# Side-chain replacements in a nanobody against an Anaerococcus helix-turn-helix regulator

A single tyrosine lies among the helical residues of the site examined here, with an alanine on one side of it in the sequence and a phenylalanine on the other. It belongs to a helix-turn-helix transcriptional regulator from Anaerococcus, represented by a sequence that may cover only one domain. The binder was a nanobody (VHH), and each step tested a variant of the current lead, the best design up to that point. All structures and outcomes reflect how a computational model saw the interface, and none was measured in a laboratory.

Target sequence: MKEGRFKGVVVIEKVNKRLGNKLRRLRENNGKTQKSLSELFGISVSAISMYETGYRVPSDDIKKKYAAYFNVPVGDIFFAD

Starting nanobody: DVQLVESGGGLVQPGGSLRLSCAASGDIFGINVYGWYRQAPGKQRELVATIFNADITSYADSVKGRFTISRDNAKNTVYLQMNSLRPEDTAVYYCNAIRPSRYRPPTDYWGQGTLVTVSS

The two are predicted to dock like this:
Amino acid sequence: MKEGRFKGVVVIEKVNKRLGNKLRRLRENNGKTQKSLSELFGISVSAISMYETGYRVPSDDIKKKYAAYFNVPVGDIFFAD
Amino acid sequence: DVQLVESGGGLVQPGGSLRLSCAASGDIFGINVYGWYRQAPGKQRELVATIFNADITSYADSVKGRFTISRDNAKNTVYLQMNSLRPEDTAVYYCNAIRPSRYRPPTDYWGQGTLVTVSS
């Protein structure tokens, strides 16, 4: 079954978990709670949580907010694997 | 060091408009995030609007559609255009700038504030 073969999707989810951990460390090293960062970005706390657990990849607008706030190029955060 | 000077506050009737300005000076290289906060008497300071770089913005729900944050990089000035003002918008408005840090908490810089009073 194709859905049974989508254990490869699990591998992609592991890549998202690496990104999620990077986003979490950036936030924690910056001294921000998920709530305070969510307010700054104008999104829900659950959205930040989903990014940091790897279940959702941020939209392009949110990627730009991460890059601007942390002063790190978008590519270095989101494409440097 | 960073200095932020707000101007443009005043007394205005409900439904009116004001434009606040925040002139940034000093060591502003690398400041990529500016914001407007407000504090009404007896209340906590609350975020109103944020601008990331020159054009990426976010707003508190209470001001969406009425307030617009913008930035003129050549003048190192951040603006808050406030339309359809209501009595509950009465507050001291503060400009904020954030110097980001990859490995430690960011530095926040604050202006002295400008008073906006909305009343008949």

Residues are numbered sequentially along each chain, without an antibody numbering scheme. In the starting model, binder V33 in CDR1 and I98 in CDR3 rested against the tyrosine, target Y69. Binder F52 in CDR2 lay against target L40, F41, K65 and A68, and framework residue L47 also met target L40. The rest of CDR3 reached target N30 and the stretch from F70 to V72.

## Step 1: N32I

The CDR1 replacement N32I greatly reduced predicted binding. Binder N32 had formed a hydrogen bond with target N71, whereas the variant could not be placed reliably on the target. Isoleucine has no side-chain donor or acceptor, and its branched shape may have fitted this polar edge poorly. The starting design remained the lead.

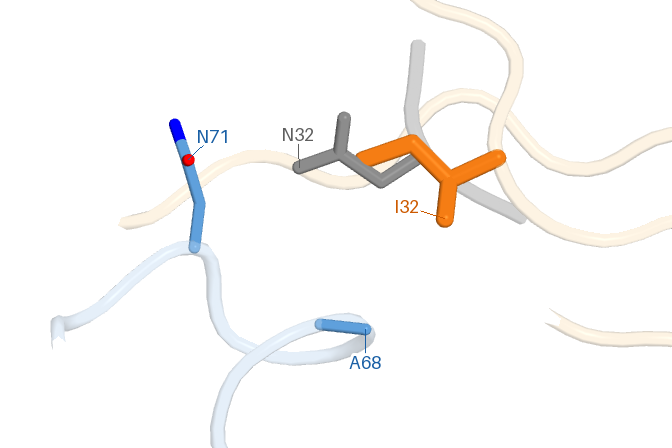
N32I is shown near target A68 and N71, with the old side chain in gray, the new one in orange and target residues in blue. Here and below, any dashes link polar atoms that lie close in one sampled model; the text follows the consensus of the predictions, so the two can differ.

## Step 2: Y103S

With Y103S in CDR3, predicted binding was essentially unchanged. Tyrosine and serine both only grazed target N29, suggesting that the aromatic ring contributed little to the interface. The replacement was not retained.

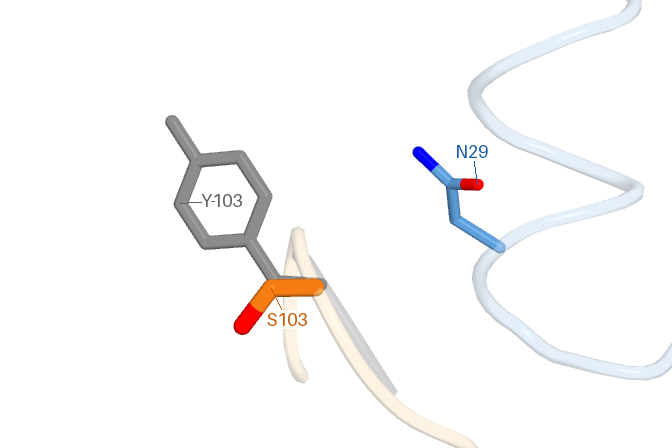
Y103S is shown beside target N29.

## Step 3: V33I, F52Y, I56V and R104P

The combination of V33I, F52Y, I56V and R104P was expected to reduce affinity. In the lead, binder V33 met target Y69, F52 occupied its largely nonpolar patch, I56 in CDR2 lay along target K64 and K65, and R104 in CDR3 brushed target N29 and N30. The variant gave no dependable binding geometry, so the loss could not be traced to any one replacement. The set was discarded.

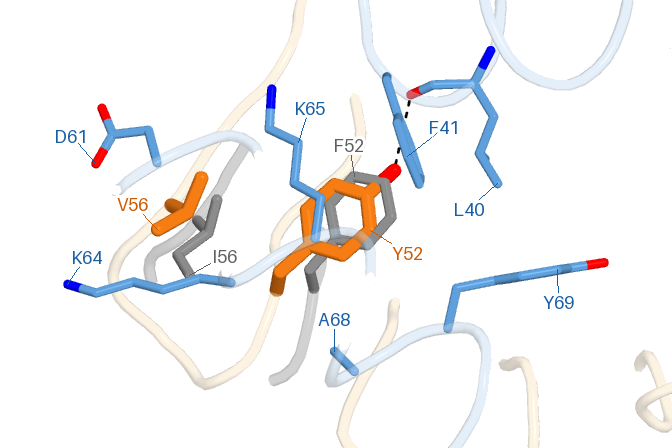
F52Y and I56V are shown with target L40, F41, D61, K64, K65, A68 and Y69.

## Step 4: G30D, N53L, R104G and P106L

Replacements across the three CDRs, G30D, N53L, R104G and P106L, had a negative predicted effect. Binder P106 had rested on target N30, N53 and R104 had made only marginal contact, and G30 had no consistent partner. The variant's placement was uncertain. Exchanging glycines and prolines can alter loop shape, but the contacts did not identify a cause, and the lead was kept.

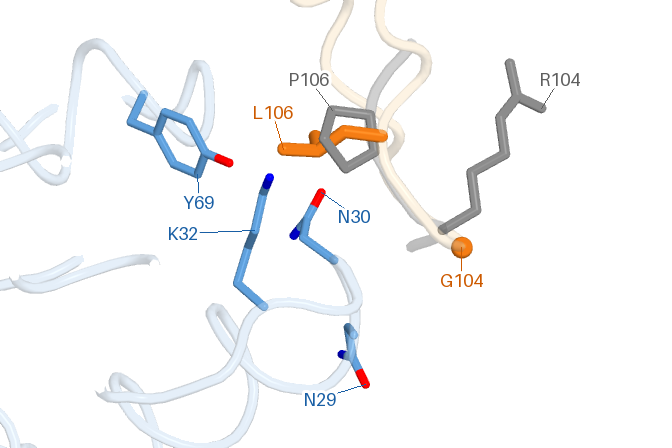
P106L and R104G are shown with target N29, N30, K32 and Y69.

## Step 5: F52R, N53V, I98A and R102F

Predicted binding was much weaker with F52R, N53V, I98A and R102F together, and the complex could not be modelled with confidence. F52R put a charge where a ring had covered target L40 and F41, and I98A shortened a side chain that had reached target Y69. N53V altered a light contact with target A68, while R102F replaced the CDR3 arginine lying against target V72. Loss of nonpolar packing was a plausible cause, although no replacement was isolated and none was kept.

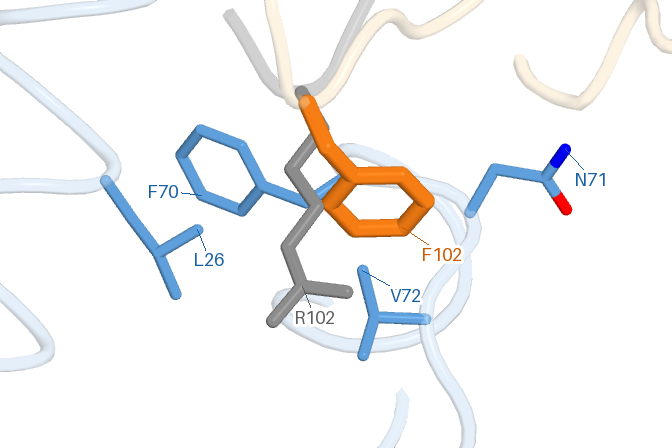
R102F is shown with target L26, F70, N71 and V72, with the variant superimposed on the earlier design's pose.

## Step 6: R104N

R104N had a neutral predicted effect. Asparagine skimmed target N29 and N30 just as arginine had, so neither length nor positive charge appeared necessary at this CDR3 position. The lead retained R104.

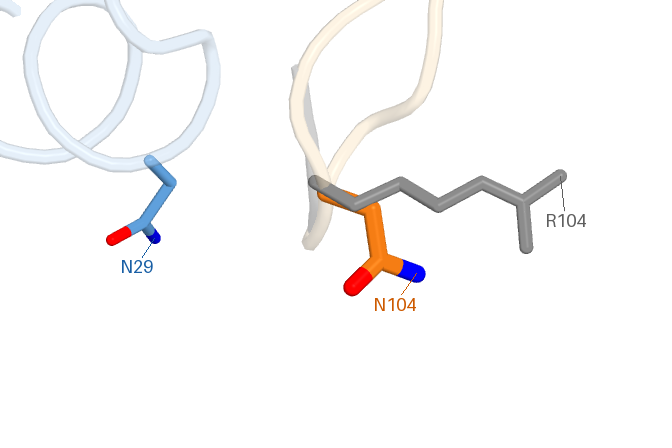
R104N is shown beside target N29.

## Step 7: I31L, V33I, R104S and P106G

A variant carrying I31L, V33I, R104S and P106G was about level with the lead by the score. Binder position 31 in CDR1 still had no consistent contact, I33 kept the packing on target Y69, and S104 remained peripheral. G106 largely withdrew from target N30, and the neighboring binder P105 settled against that residue instead.

The hydrogen bonds from binder N32 to target N71 and from the binder S101 backbone to target N30 both disappeared. Loss of the N32 bond alone was therefore unlikely to explain step 1. The variant was not adopted.

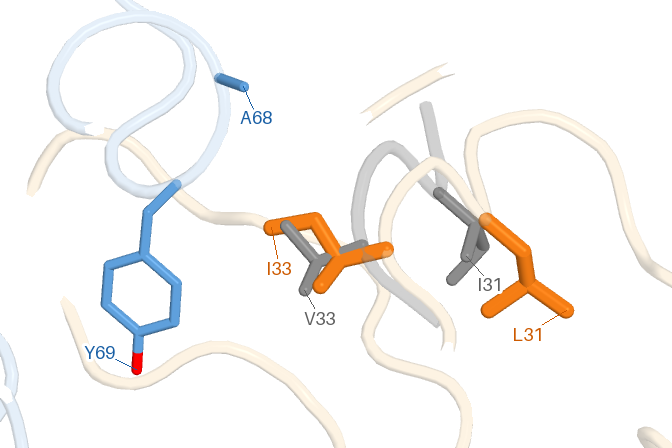
V33I and I31L are shown with target A68 and Y69.

## Step 8: I56L

I56L in CDR2 improved predicted binding. Leucine kept the contacts with target K64 and K65 and also reached target D61. Elsewhere, binder V33 gained packing on target A68, while binder N32 lost its hydrogen bond to target N71.

Leucine branches one carbon farther from the backbone than isoleucine does, which may have let it lie better along this helix. Although the target residues here are charged, the hydrocarbon stems of lysines offer a surface for nonpolar packing. The variant became the current lead.

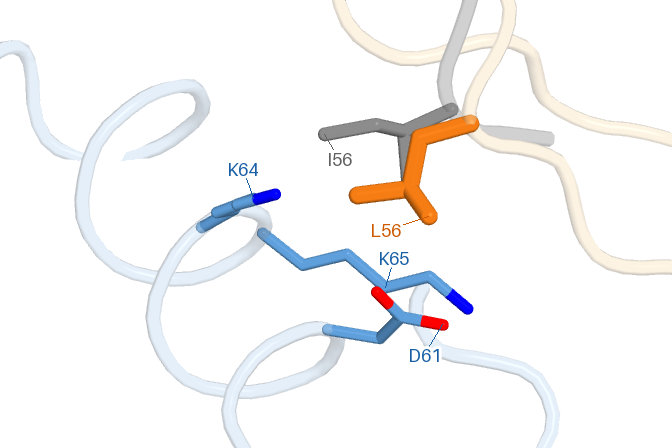
I56L is shown with target D61, K64 and K65.

## Step 9: Y103F

Predicted binding stayed about the same after Y103F. Removing the hydroxyl left the faint contact with target N29 as it was. Together with step 2, this suggested that CDR3 position 103 was tolerant, and the tyrosine stayed in place.

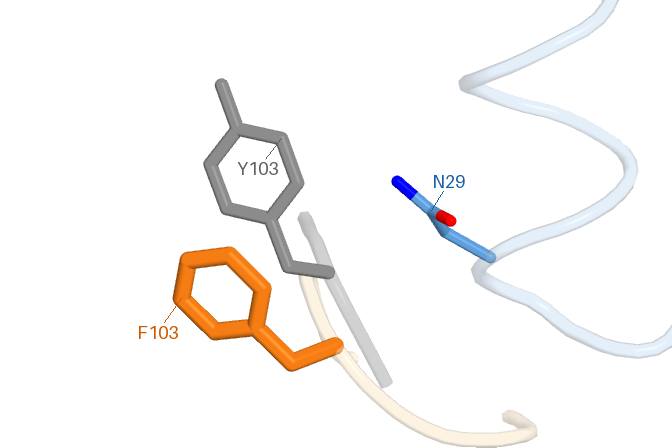
Y103F is shown beside target N29.

## Step 10: F52Y

On its own, F52Y was far inferior to the current lead by the score. The tyrosine preserved the packing on target L40, F41, K65 and A68 and even added a hydrogen bond to the target L40 backbone, so the contacts did not explain the decline. One possibility was that holding a hydroxyl in this largely nonpolar patch cost more in desolvation or strain than the bond returned. Every variant that replaced F52 had weaker predicted binding, and phenylalanine was retained.

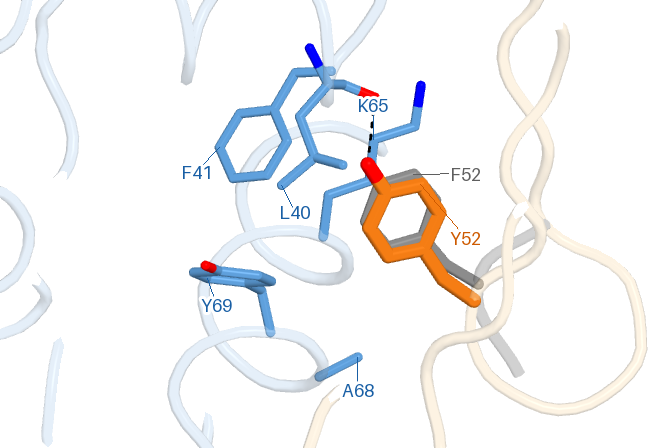
F52Y is shown with target L40, F41, K65, A68 and Y69.

## Step 11: T50Q, T57Y, S58W and I98F

Introducing T50Q, T57Y and S58W in CDR2 with I98F in CDR3 was expected to reduce affinity sharply. Binder Q50 only brushed target L40 and Y69, and Y57 lost the backbone hydrogen bond that threonine had made with target K65. W58 lay on target G42, giving up the serine's bond to the target L40 backbone and its packing on target F41. Binder F52 also lost target L40, and L56 lost target D61 and K65.

Other parts of the interface gained contacts. Binder F98 reached target N30 and K32 as well as Y69, binder N32 bonded to target N71 and the A68 backbone, and binder D108 formed a salt bridge with target K32. These gains did not compensate, perhaps because the larger side chains had unseated CDR2. The set was rejected.

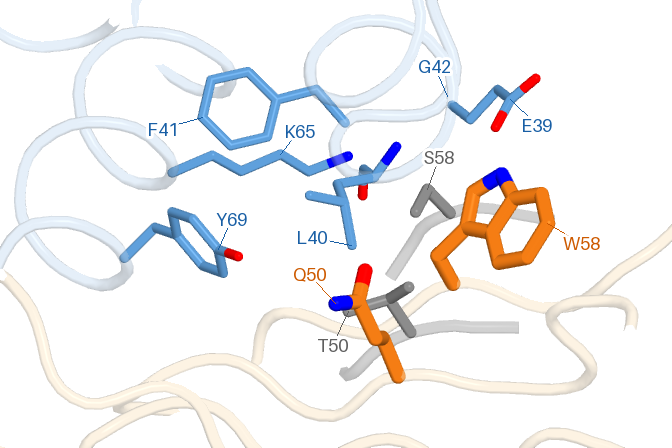
S58W and T50Q are shown with target E39, L40, F41, G42, K65 and Y69.

## Step 12: S58G

S58G in CDR2 weakened predicted binding. Glycine lost the hydrogen bond to the target L40 backbone and the packing on target F41, leaving only slight contact with target F41, G42 and K65. Binder T50 took up a bond to the L40 backbone and binder N32 gained one to the target A68 backbone, but binder V33 and P106 lost their packing on target A68 and N30, respectively.

Both glycine and, in combination, tryptophan had now accompanied a decline at position 58. A small hydroxyl-bearing side chain appeared to suit the exposed backbone at this helix end, and serine was kept.

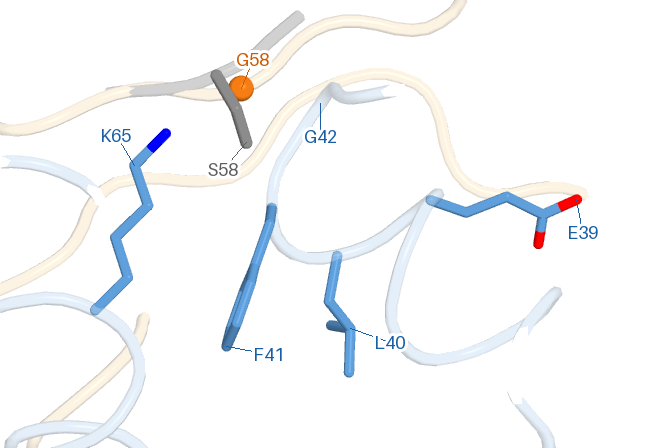
S58G is shown with target E39, L40, F41, G42 and K65.

## Step 13: P100G

The predicted effect of P100G in CDR3 was positive. Proline had pressed against target F70 and N71, whereas glycine made only light contact with Y69, F70 and N71. At the same time, binder N32 recovered its hydrogen bond to target N71. Removing the rigid ring may have relaxed the loop or made room for CDR1 to approach the target. P100G joined I56L in the current lead.

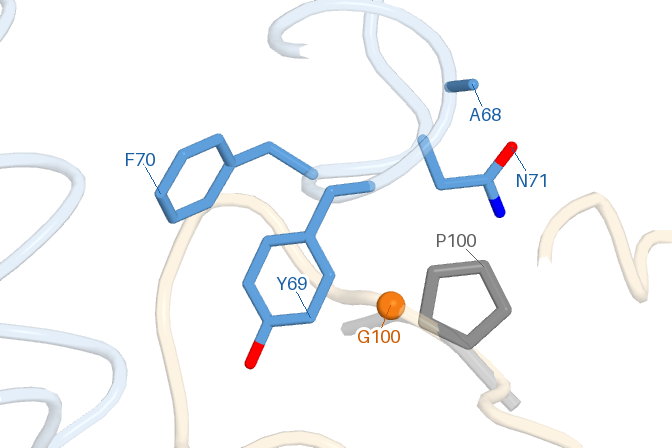
P100G is shown with target A68, Y69, F70 and N71.

## Step 14: I98V

I98V made no appreciable difference to predicted binding. The shorter CDR3 side chain still rested on target Y69, although binder T50 lost the packing it had by then acquired on target L40. Either branched aliphatic residue seemed adequate against the tyrosine ring, and the lead kept isoleucine at this step.

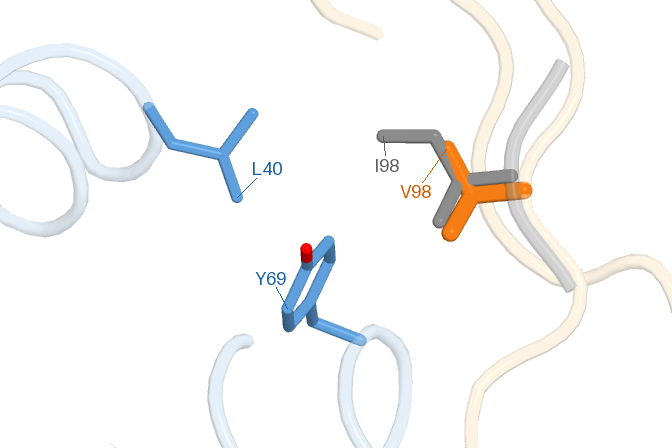
I98V is shown with target L40 and Y69.

## Step 15: V33I

Tested alone, V33I in CDR1 reduced predicted binding. Isoleucine met target A68 and Y69 as valine had, but the surrounding contacts shifted. Binder N32 lost both its packing on target A68 and its bond to target N71, and binder T57 lost its backbone bond to target K65. In exchange, binder I98 reached target L40, P106 reached target Y69, and R102 formed a main-chain hydrogen bond with target F70.

The extra carbon may have shifted the nanobody on the helix. The same replacement had been tolerated within the set in step 7, so its cost probably depended on the surrounding residues. Valine was retained.

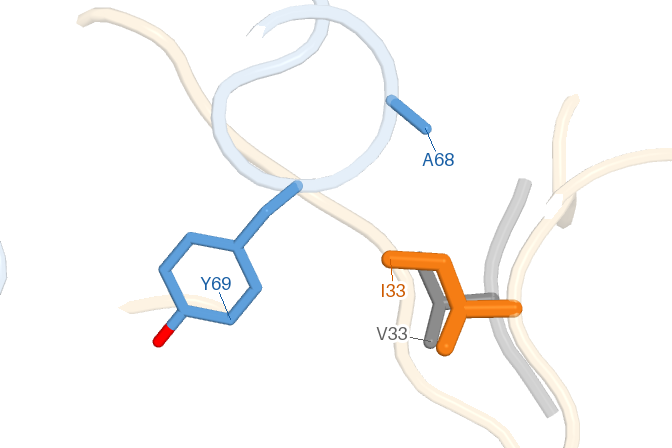
V33I is shown with target A68 and Y69.

## Step 16: G30T

With G30T, the variant and the current lead were comparable by the score. Glycine and threonine each made only glancing contact with target N71, consistent with a position at the rim of the interface. This CDR1 replacement was not carried forward.

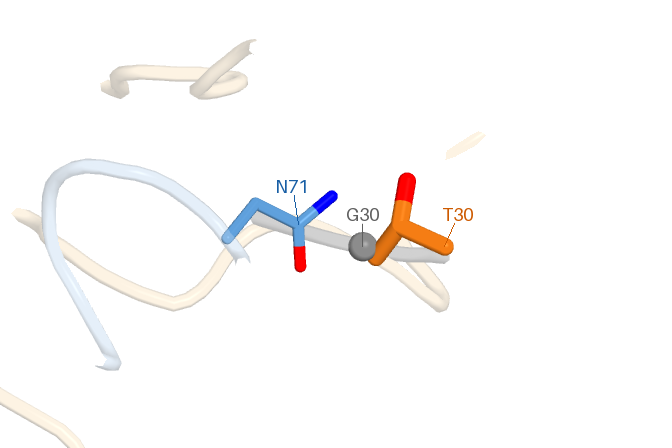
G30T is shown beside target N71.

## Step 17: T50L, I98V, S101R and P106S

Together, T50L, I98V, S101R and P106S were expected to enhance affinity. In CDR2, binder L50 kept the contact with target L40 through a fully nonpolar side chain. In CDR3, V98 stayed on target Y69, and S106 made a hydrogen bond to target N30 where proline had only packed. R101 lost the serine's backbone bond to N30 and lightly touched target N30, F70 and N71.

Elsewhere, binder S58 gained hydrogen bonds to target K65 and the F41 backbone, and binder R102 formed a salt bridge with target D76. Binder F52 no longer packed on target L40. The added polar interactions may have contributed to the gain, but it could not be assigned to one replacement, and I98V alone had been neutral. The whole set was adopted.

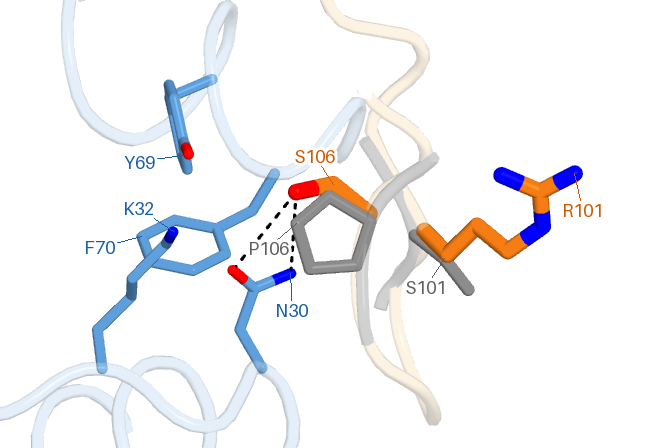
P106S and S101R are shown with target N30, K32, Y69 and F70.

## The final design

The design from step 17 was the best overall, carrying T50L, I56L, I98V, P100G, S101R and P106S. Its interface was modelled with confidence, and its predicted binding was much stronger than that of the starting nanobody.

Final nanobody: DVQLVESGGGLVQPGGSLRLSCAASGDIFGINVYGWYRQAPGKQRELVALIFNADLTSYADSVKGRFTISRDNAKNTVYLQMNSLRPEDTAVYYCNAVRGRRYRPSTDYWGQGTLVTVSS

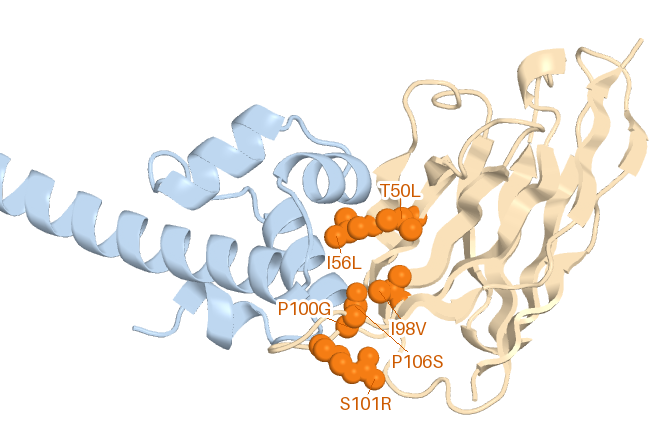
The whole final complex is shown with the target in pale blue, the binder in pale orange and the side chains that differ from the start as orange spheres.

## What the predictions favored for this target

The predictions favored a nonpolar center covering target L40, F41, A68 and Y69. Binder F52 supplied the aromatic ring, V33 and a valine or isoleucine at position 98 met target Y69, and L47 and L50 covered target L40. Leucine was preferred to isoleucine at binder position 56, along target D61, K64 and K65.

Around this center, the favored design had polar side chains facing polar partners. Binder N32 bonded to target N71, S58 to target K65 and the L40 and F41 backbone, and S106 to target N30, while R102 paired with target D76. The last two interactions arose only in a combined change, so their separate value was uncertain. Glycine was preferred to proline at binder position 100, whereas the single replacements at positions 30, 103 and 104 mattered little.

The predictions argued against isoleucine at binder position 32, an added hydroxyl on F52, removal of the S58 side chain and, depending on context, enlargement of V33. They also disfavored a combination of bulkier residues at positions 50, 57, 58 and 98. New contacts did not reliably strengthen predicted binding, particularly when they came at the expense of those already made by CDR2.